# Tuning an antibody against an Actinomadura HEAT repeat protein

The target, a HEAT repeat domain-containing protein from Actinomadura (possibly one domain of it): MREHADAYAGELIGEFAAEADDGLRCLLLELIAEARAPEALGVFRDQLESPDESLRFWAVRGLEMLDSREAEQVLERAREDGWIA

The starting antibody Fv: VH: EVQLVESGAEVKKPGASVKVSCKASGYTFRYYSIHWVRQAPGQRLEWMGWIFNRVGMPKYSQKFQDRVTITRDTSASTAYMELSSLRSEDTAIYYCARQDLRSRRSGPLSYVTGLLYWGQGTLVTVSS VL: QSALTQPASVSGSPGQSITISCTGTSSDVGRYNLISWFQQHPGKAPKLMLYDVSKLASGVSSRFSGSKSGNTASLTISGLQAEDEADYYCSSEQSVMVEVFGGGTKLTVL

Predicted complex (target, then binder):
Amino acid sequence: MREHADAYAGELIGEFAAEADDGLRCLLLELIAEARAPEALGVFRDQLESPDESLRFWAVRGLEMLDSREAEQVLERAREDGWIA
Amino acid sequence: EVQLVESGAEVKKPGASVKVSCKASGYTFRYYSIHWVRQAPGQRLEWMGWIFNRVGMPKYSQKFQDRVTITRDTSASTAYMELSSLRSEDTAIYYCARQDLRSRRSGPLSYVTGLLYWGQGTLVTVSS
Amino acid sequence: QSALTQPASVSGSPGQSITISCTGTSSDVGRYNLISWFQQHPGKAPKLMLYDVSKLASGVSSRFSGSKSGNTASLTISGLQAEDEADYYCSSEQSVMVEVFGGGTKLTVL
């Protein structure tokens, strides 16, 4: 079987943490979102407050794609706090 | 200067496998992806897949996903494409190619350009 | 999956302008502005001419221009020259870095 994107989530998250360029960070966050790995929840949560519009967008999309109770709670809190719509 | 240099031509029998290499130079290999595109004689360009060199994560076209494996060796700045269970219709030139990165874009869209840099192509001939 | 639709051939005389179309769907050509055009001479690798619908690749003549309307992208070559005779391919991104090519158009100059 072909390797799934979720097998790479840990490495993608590590590369995201080490990356300083916001463009490369956006690419990494998009790939992390596509992985749908529950361990990415913290990464997405942290990026909801980013000043970068693209990082915020992929944080929201990543939480939506996880489709978990925990992810939805994070989204609800962020809406209450006014960080997202 | 960015260069992508592919391995030499191959002649294979049906049912065999082929592994084409693509050695990159002139840039930091890990920051970019390598795409694989083939072209049968007189036919269109056909996207096969890519690898995100940073972590070695591949993606494949639906057509090829059961037969293609794309890998890389960061220490050698080299990507590989292996196609298995070869058939006569797999006779084609196999290219590796690299996109460039934009500095930044508006909105959530891609941070890459089109396929700017191409290898010279590797002819794979599948005949009995 | 399916190739983007291009005319099989177009022709023009030196000095004329010609346009090559590339029709996809709302999921690729119509969805994003991630459309590229490639020129390919016989025996050579493809050369990127335009990206992002209308942006010229480095070193490409401003005689080449691009546009998009709905699900159709267009490449226009003005002031046709003999060296423009080649095959031309469009491509569109369908998802993150997943590409689809058009079927190709053979341009004949006179």

The site is mostly helical. Target Tyr8, Leu12, Leu24, Leu27, Leu28 and Leu31 offer a hydrophobic surface, with Phe57 and Trp58 further along. Acidic residues, including target Glu15, Glu19, Glu30, Glu34 and Asp52, supply polar partners.

All structures and binding outcomes here are computed, not measured. Numbering runs sequentially along each chain, and each candidate is compared with the baseline, the best design so far.

## Heavy-chain Leu109→Phe

Problem: Is this CDR-H3 substitution likely to strengthen binding?

Solution: No, it is predicted to be neutral. Leu109 has no steady partner, and Phe only grazes target Glu30, Ser54 and Trp58. The ring apparently finds little to grip, so Leu stays.

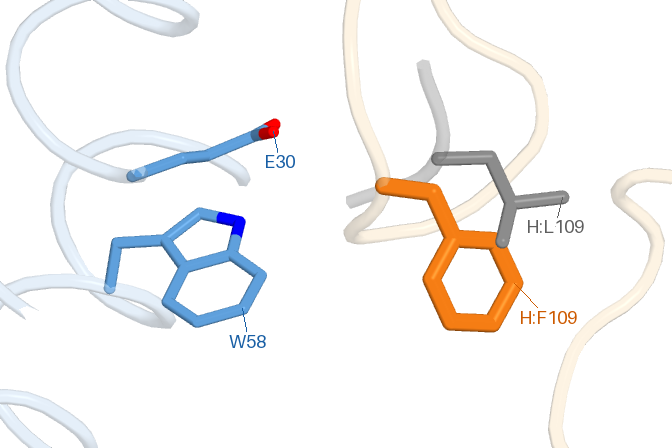
Heavy-chain Leu109→Phe near target Glu30 and Trp58, with the old side chain gray, the new one orange and target residues blue. These views use one predicted model apiece and draw its polar contacts as dashes; the text goes by what most predictions agree on, which may be fewer bonds.

## Heavy-chain Gly107→Asp + Pro108→Ser

Problem: Does this CDR-H3 pair favour binding or disfavour it?

Solution: Neither, the prediction suggests. Gly107's backbone hydrogen bond to target Ser54 disappears, as do Pro108's contacts with target Phe57 and Trp58, while Ser108 merely brushes target Ser54. The contacts don't explain why this costs so little. The baseline stands.

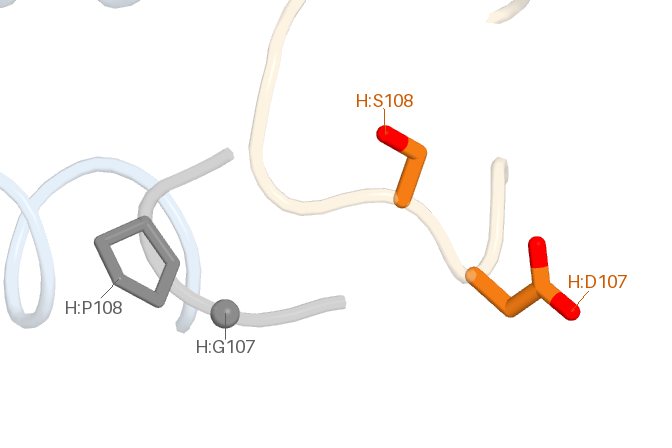
Heavy-chain Gly107→Asp + Pro108→Ser, with the old binder laid onto the new pose.

## Heavy-chain Phe52→Trp + Arg105→Asn

Problem: Is this pair bad news for binding?

Solution: Yes, predicted binding worsens. In CDR-H2, Phe52 rests against target Leu12, Leu27, Leu28 and Leu31, and Trp keeps all but Leu12. Arg105's faint touch on target Ser54 goes, as does the salt bridge from heavy-chain Arg30 to target Glu15. The bulkier ring may unsettle its neighbours, though either substitution could be responsible. Neither is kept.

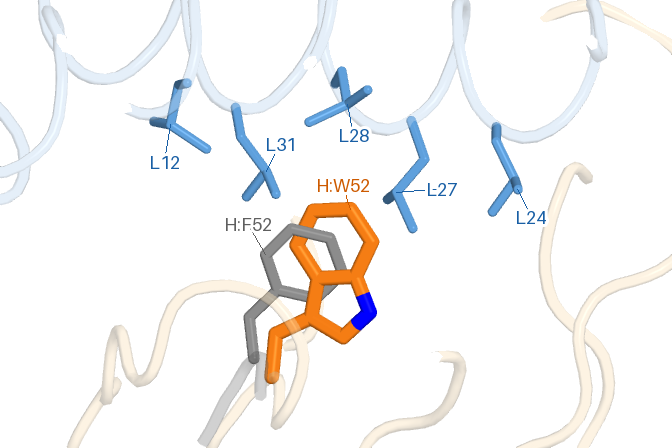
Heavy-chain Phe52→Trp among target Leu12, Leu24, Leu27, Leu28 and Leu31.

## Heavy-chain Val55→Ser + Pro58→Asn

Problem: Is this CDR-H2 candidate worth pursuing?

Solution: No, it is predicted to bind far worse. In the baseline, Val55 lies against target Glu11 and Leu12, and Pro58 against target Tyr8. The candidate cannot be placed reliably, so its contacts are unknown. Polar replacements plausibly suit this greasy patch poorly, and both are dropped.

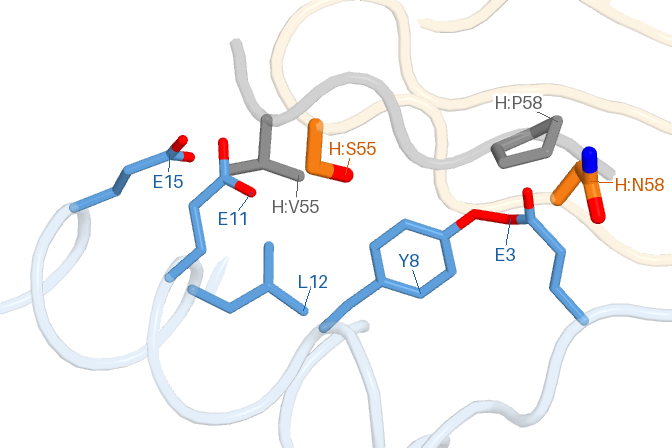
Heavy-chain Val55→Ser + Pro58→Asn near target Tyr8, Glu11, Leu12 and Glu15.

## Heavy-chain Gly56→Arg + Met57→Phe

Problem: How would you characterise this pair's effect on binding?

Solution: Unfavourable: modelled binding suffers badly. Gly56 skims target Tyr8, while Met57 nestles among target Ala5, Tyr8, Leu12 and Leu31. No trustworthy pose emerges for the candidate. Perhaps the loop lacks room for arginine, or a rigid ring cannot follow flexible methionine's path. The baseline holds.

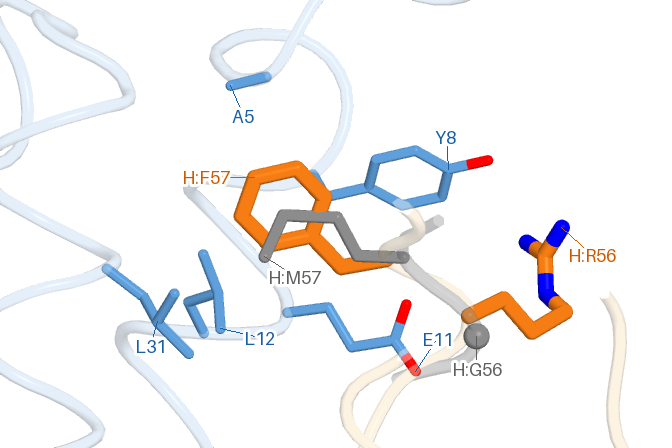
Heavy-chain Gly56→Arg + Met57→Phe near target Ala5, Tyr8, Leu12 and Leu31.

## Heavy-chain Arg105→Lys

Problem: Briefly, what does this do to binding?

Solution: No effect is predicted. Arg's glancing contact with target Ser54 vanishes, and heavy-chain Pro108 picks up target Glu53. Keeping the charge at a lightly engaged position seems to change little. Arg remains.

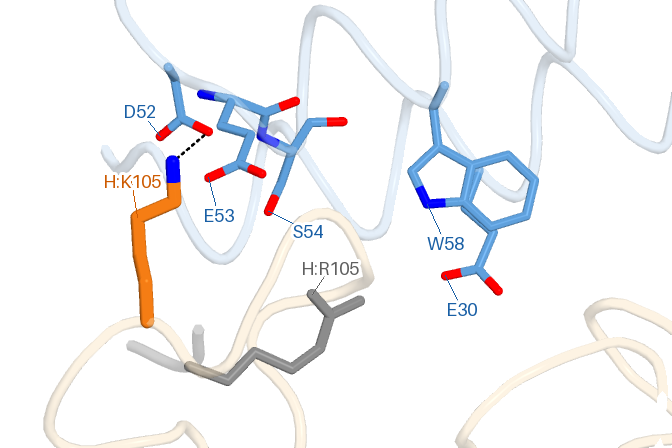
Heavy-chain Arg105→Lys near target Asp52, Glu53 and Ser54.

## Heavy-chain Val55→Asn + Gly107→Tyr

Problem: Is this pair likely to strengthen binding?

Solution: No, it is expected to weaken it greatly. Val55 normally meets target Glu11 and Leu12, and Gly107's backbone bonds to target Ser54, but the candidate's placement is too uncertain to read. Another polar residue at position 55 is suspicious, although tyrosine's bulk could also matter. Both are discarded.

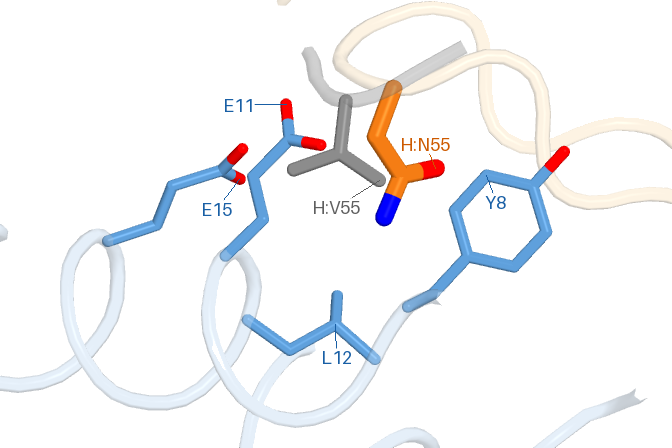
Heavy-chain Val55→Asn near target Tyr8, Glu11, Leu12 and Glu15.

## Heavy-chain Val55→Ile + light-chain Val96→Ala

Problem: Does this combination favour binding or disfavour it?

Solution: It favours predicted binding and becomes the baseline. Ile55 keeps target Glu11 and Leu12 and also reaches Tyr8, as a slightly longer hydrophobic side chain might. In CDR-L3, Ala96 retains valine's contacts with target Glu30 and Glu34.

Elsewhere, heavy-chain Arg105 takes over from Arg104 in a salt bridge with target Asp52, and heavy-chain Lys59 loses its bridge to target Glu34. Neither substitution can be credited alone.

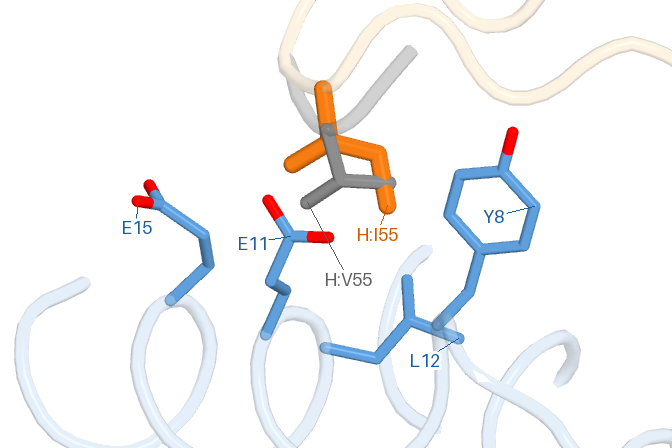
Heavy-chain Val55→Ile near target Tyr8, Glu11, Leu12 and Glu15.

## Heavy-chain Ser33→Phe

Problem: Is this CDR-H1 substitution bad news for binding?

Solution: No, the prediction is good news. Ser33 makes no lasting contact, whereas Phe presses against target Leu27 and Leu31. Light-chain Ala96 also gains a backbone hydrogen bond to target Glu30. Covering the leucines with an aromatic ring probably outweighs the losses, which include heavy-chain Arg30's salt bridge to target Glu15. Phe33 joins the baseline.

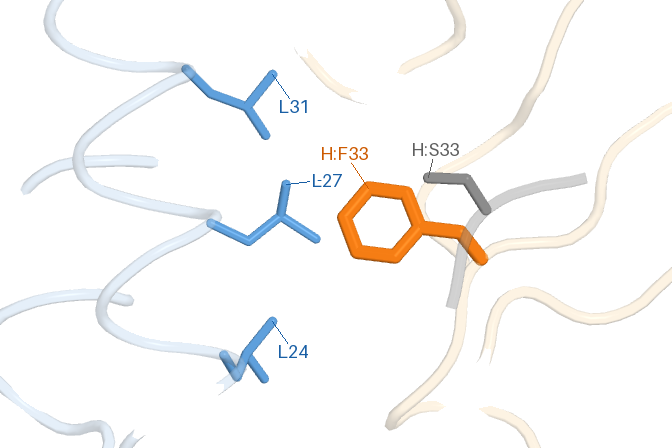
Heavy-chain Ser33→Phe near target Leu24, Leu27 and Leu31.

## Heavy-chain Phe33→Ser + light-chain Ala96→Pro

Problem: Is this candidate worth pursuing?

Solution: No, its computed binding is far worse. Ser33 gives up target Leu27 and Leu31. Pro96 reaches target Trp58 and Met65 but loses alanine's backbone hydrogen bonds to target Glu30 and Glu34, consistent with proline having no backbone NH. The pose shifts, and heavy-chain Tyr111 loses its hydrogen bonds to target Glu30 and Trp58. Both substitutions may contribute, and neither is kept.

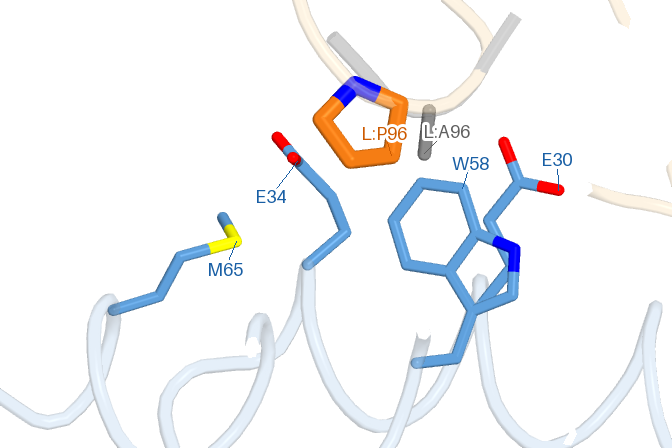
Light-chain Ala96→Pro near target Glu30, Glu34, Trp58 and Met65, with the old binder laid onto the new pose.

## Heavy-chain Leu109→Phe + light-chain Arg31→Tyr

Problem: How would you characterise this pair's effect?

Solution: Neutral: modelled binding is essentially unaltered. Leu109 now touches target Phe57 and Trp58, and its replacement keeps only Phe57. Tyr31 just brushes that same target ring, where Arg had no stable contact. The extra aromatics seem to add little, so the baseline stands.

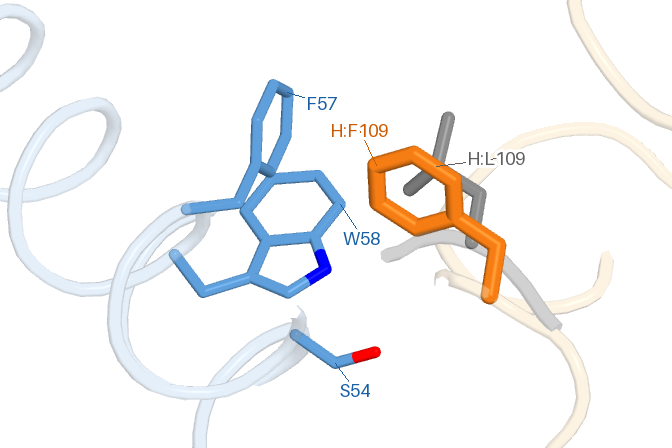
Heavy-chain Leu109→Phe near target Ser54, Phe57 and Trp58.

## Heavy-chain Gly56→Ser + Met57→Ser

Problem: In short, what do these serines do to binding?

Solution: They are predicted to impair it severely. Both hydrogen-bond to target Glu11, and Ser57 touches target Ala7 and Tyr8. However, methionine's reach to target Ala5 and Leu12 is gone, and heavy-chain Pro58 leaves target Tyr8. New polar bonds apparently cannot repay the lost hydrophobic packing, though losing glycine's flexibility may matter too. Gly56 and Met57 stay.

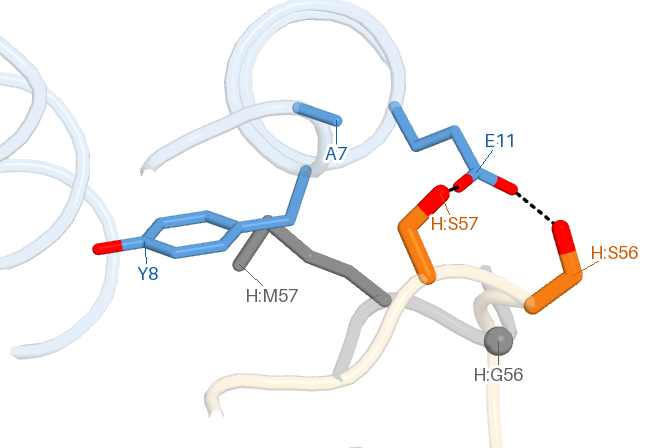
Heavy-chain Gly56→Ser + Met57→Ser near target Ala7, Tyr8 and Glu11, with the old binder laid onto the new pose.

## Heavy-chain Tyr111→Leu + Val112→Met

Problem: Is this CDR-H3 pair likely to strengthen binding?

Solution: No, it is predicted to weaken it. Tyr111 spans target Gly23, Cys26, Leu27, Glu30, Ser54 and Trp58, hydrogen-bonding to Glu30 and Trp58. Leu retains only target Gly23, while Met112 touches target Leu27 just as Val does. The missing ring and hydroxyl are the likelier cause, though the pair cannot prove it. The baseline holds.

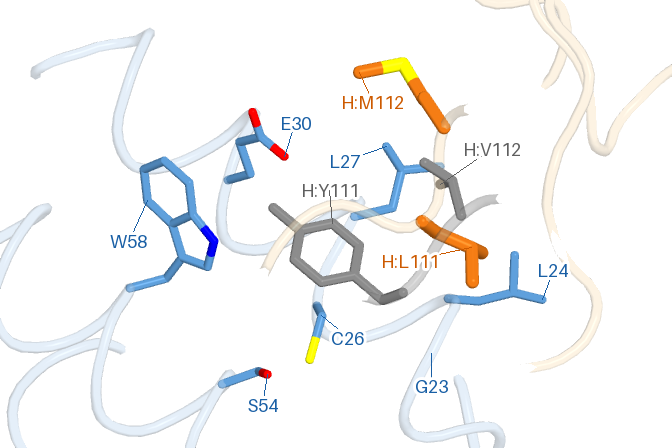
Heavy-chain Tyr111→Leu + Val112→Met near target Gly23, Cys26, Leu27, Glu30 and Trp58.

## Light-chain Ala57→Pro

Problem: Does this CDR-L2 substitution favour binding or disfavour it?

Solution: It disfavours modelled binding. Neither residue has a steady target contact, yet heavy-chain Leu101 loses target Leu24, heavy-chain Pro108 loses target Glu53, and heavy-chain Tyr111 loses its hydrogen bond to target Glu30. The effect may be indirect, by a route the contacts don't reveal. Ala remains.

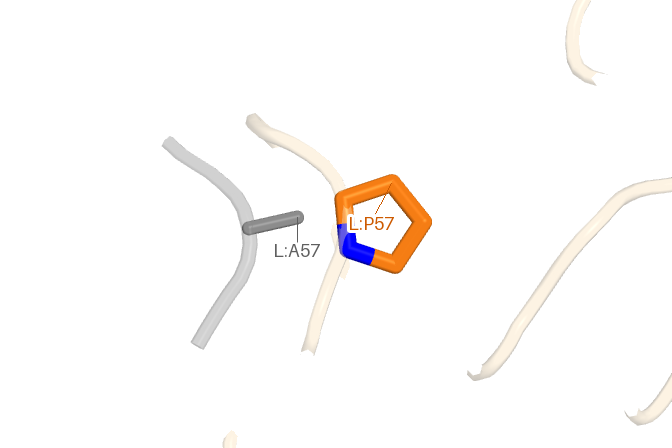
A close-up of light-chain Ala57→Pro.

## Light-chain Lys55→Thr + Ser95→Ile

Problem: Is this pair bad news for binding?

Solution: No, it's good news: predicted binding improves, and both are kept. Ser95 only skims target Glu30 and Glu34, whereas Ile settles against both and against target Trp58. Even glutamates offer carbon stems to pack against. Neighbouring light-chain Ala96 gives up some packing. Position 55 has no steady contact either way, so Ile95 is the likelier contributor, though it is untested alone.

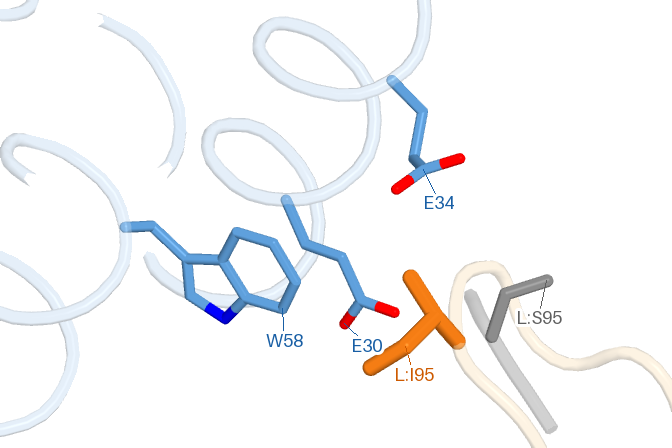
Light-chain Ser95→Ile near target Glu30, Glu34 and Trp58.

## The resulting design

The best design overall: VH: EVQLVESGAEVKKPGASVKVSCKASGYTFRYYFIHWVRQAPGQRLEWMGWIFNRIGMPKYSQKFQDRVTITRDTSASTAYMELSSLRSEDTAIYYCARQDLRSRRSGPLSYVTGLLYWGQGTLVTVSS VL: QSALTQPASVSGSPGQSITISCTGTSSDVGRYNLISWFQQHPGKAPKLMLYDVSTLASGVSSRFSGSKSGNTASLTISGLQAEDEADYYCSSEQIAMVEVFGGGTKLTVL

It carries heavy-chain Ser33→Phe + Val55→Ile and light-chain Lys55→Thr + Ser95→Ile + Val96→Ala. It is predicted to bind far better than the start, with a confidently modelled interface.

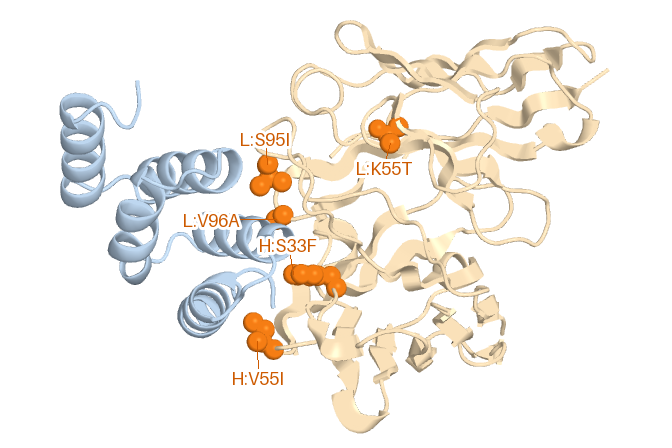
The final complex, with the target pale blue, the binder pale orange and side chains that differ from the start as orange spheres.

## What this target wants

The predictions favour hydrophobic coverage of the target's helices. Heavy-chain Phe33 on target Leu27 and Leu31 is the only gain traced to a single substitution. Around target Tyr8 and Leu12, the preferred heavy-chain loop has aliphatic Ile55, tiny Gly56, flexible Met57 and Pro58, with Phe52 nearby on target Leu28.

At target Glu30 and Trp58, the predictions favour heavy-chain Tyr111's ring and hydroxyl, a branched hydrophobe at light-chain position 95, and a hydrogen-bonding backbone at light-chain position 96. Positive charge meets the acids, with heavy-chain Arg54 bridging to target Glu15 and Glu19, and heavy-chain Arg105 to target Asp52.

Avoid proline at light-chain position 57. On the less direct evidence of paired substitutions, also avoid proline at light-chain position 96, polar residues at heavy-chain position 55, tryptophan at heavy-chain position 52, and replacing heavy-chain Gly56, Met57 or Tyr111. Acidic as this site is, the predictions favour keeping its hydrophobic patch covered over trading that packing for hydrogen bonds.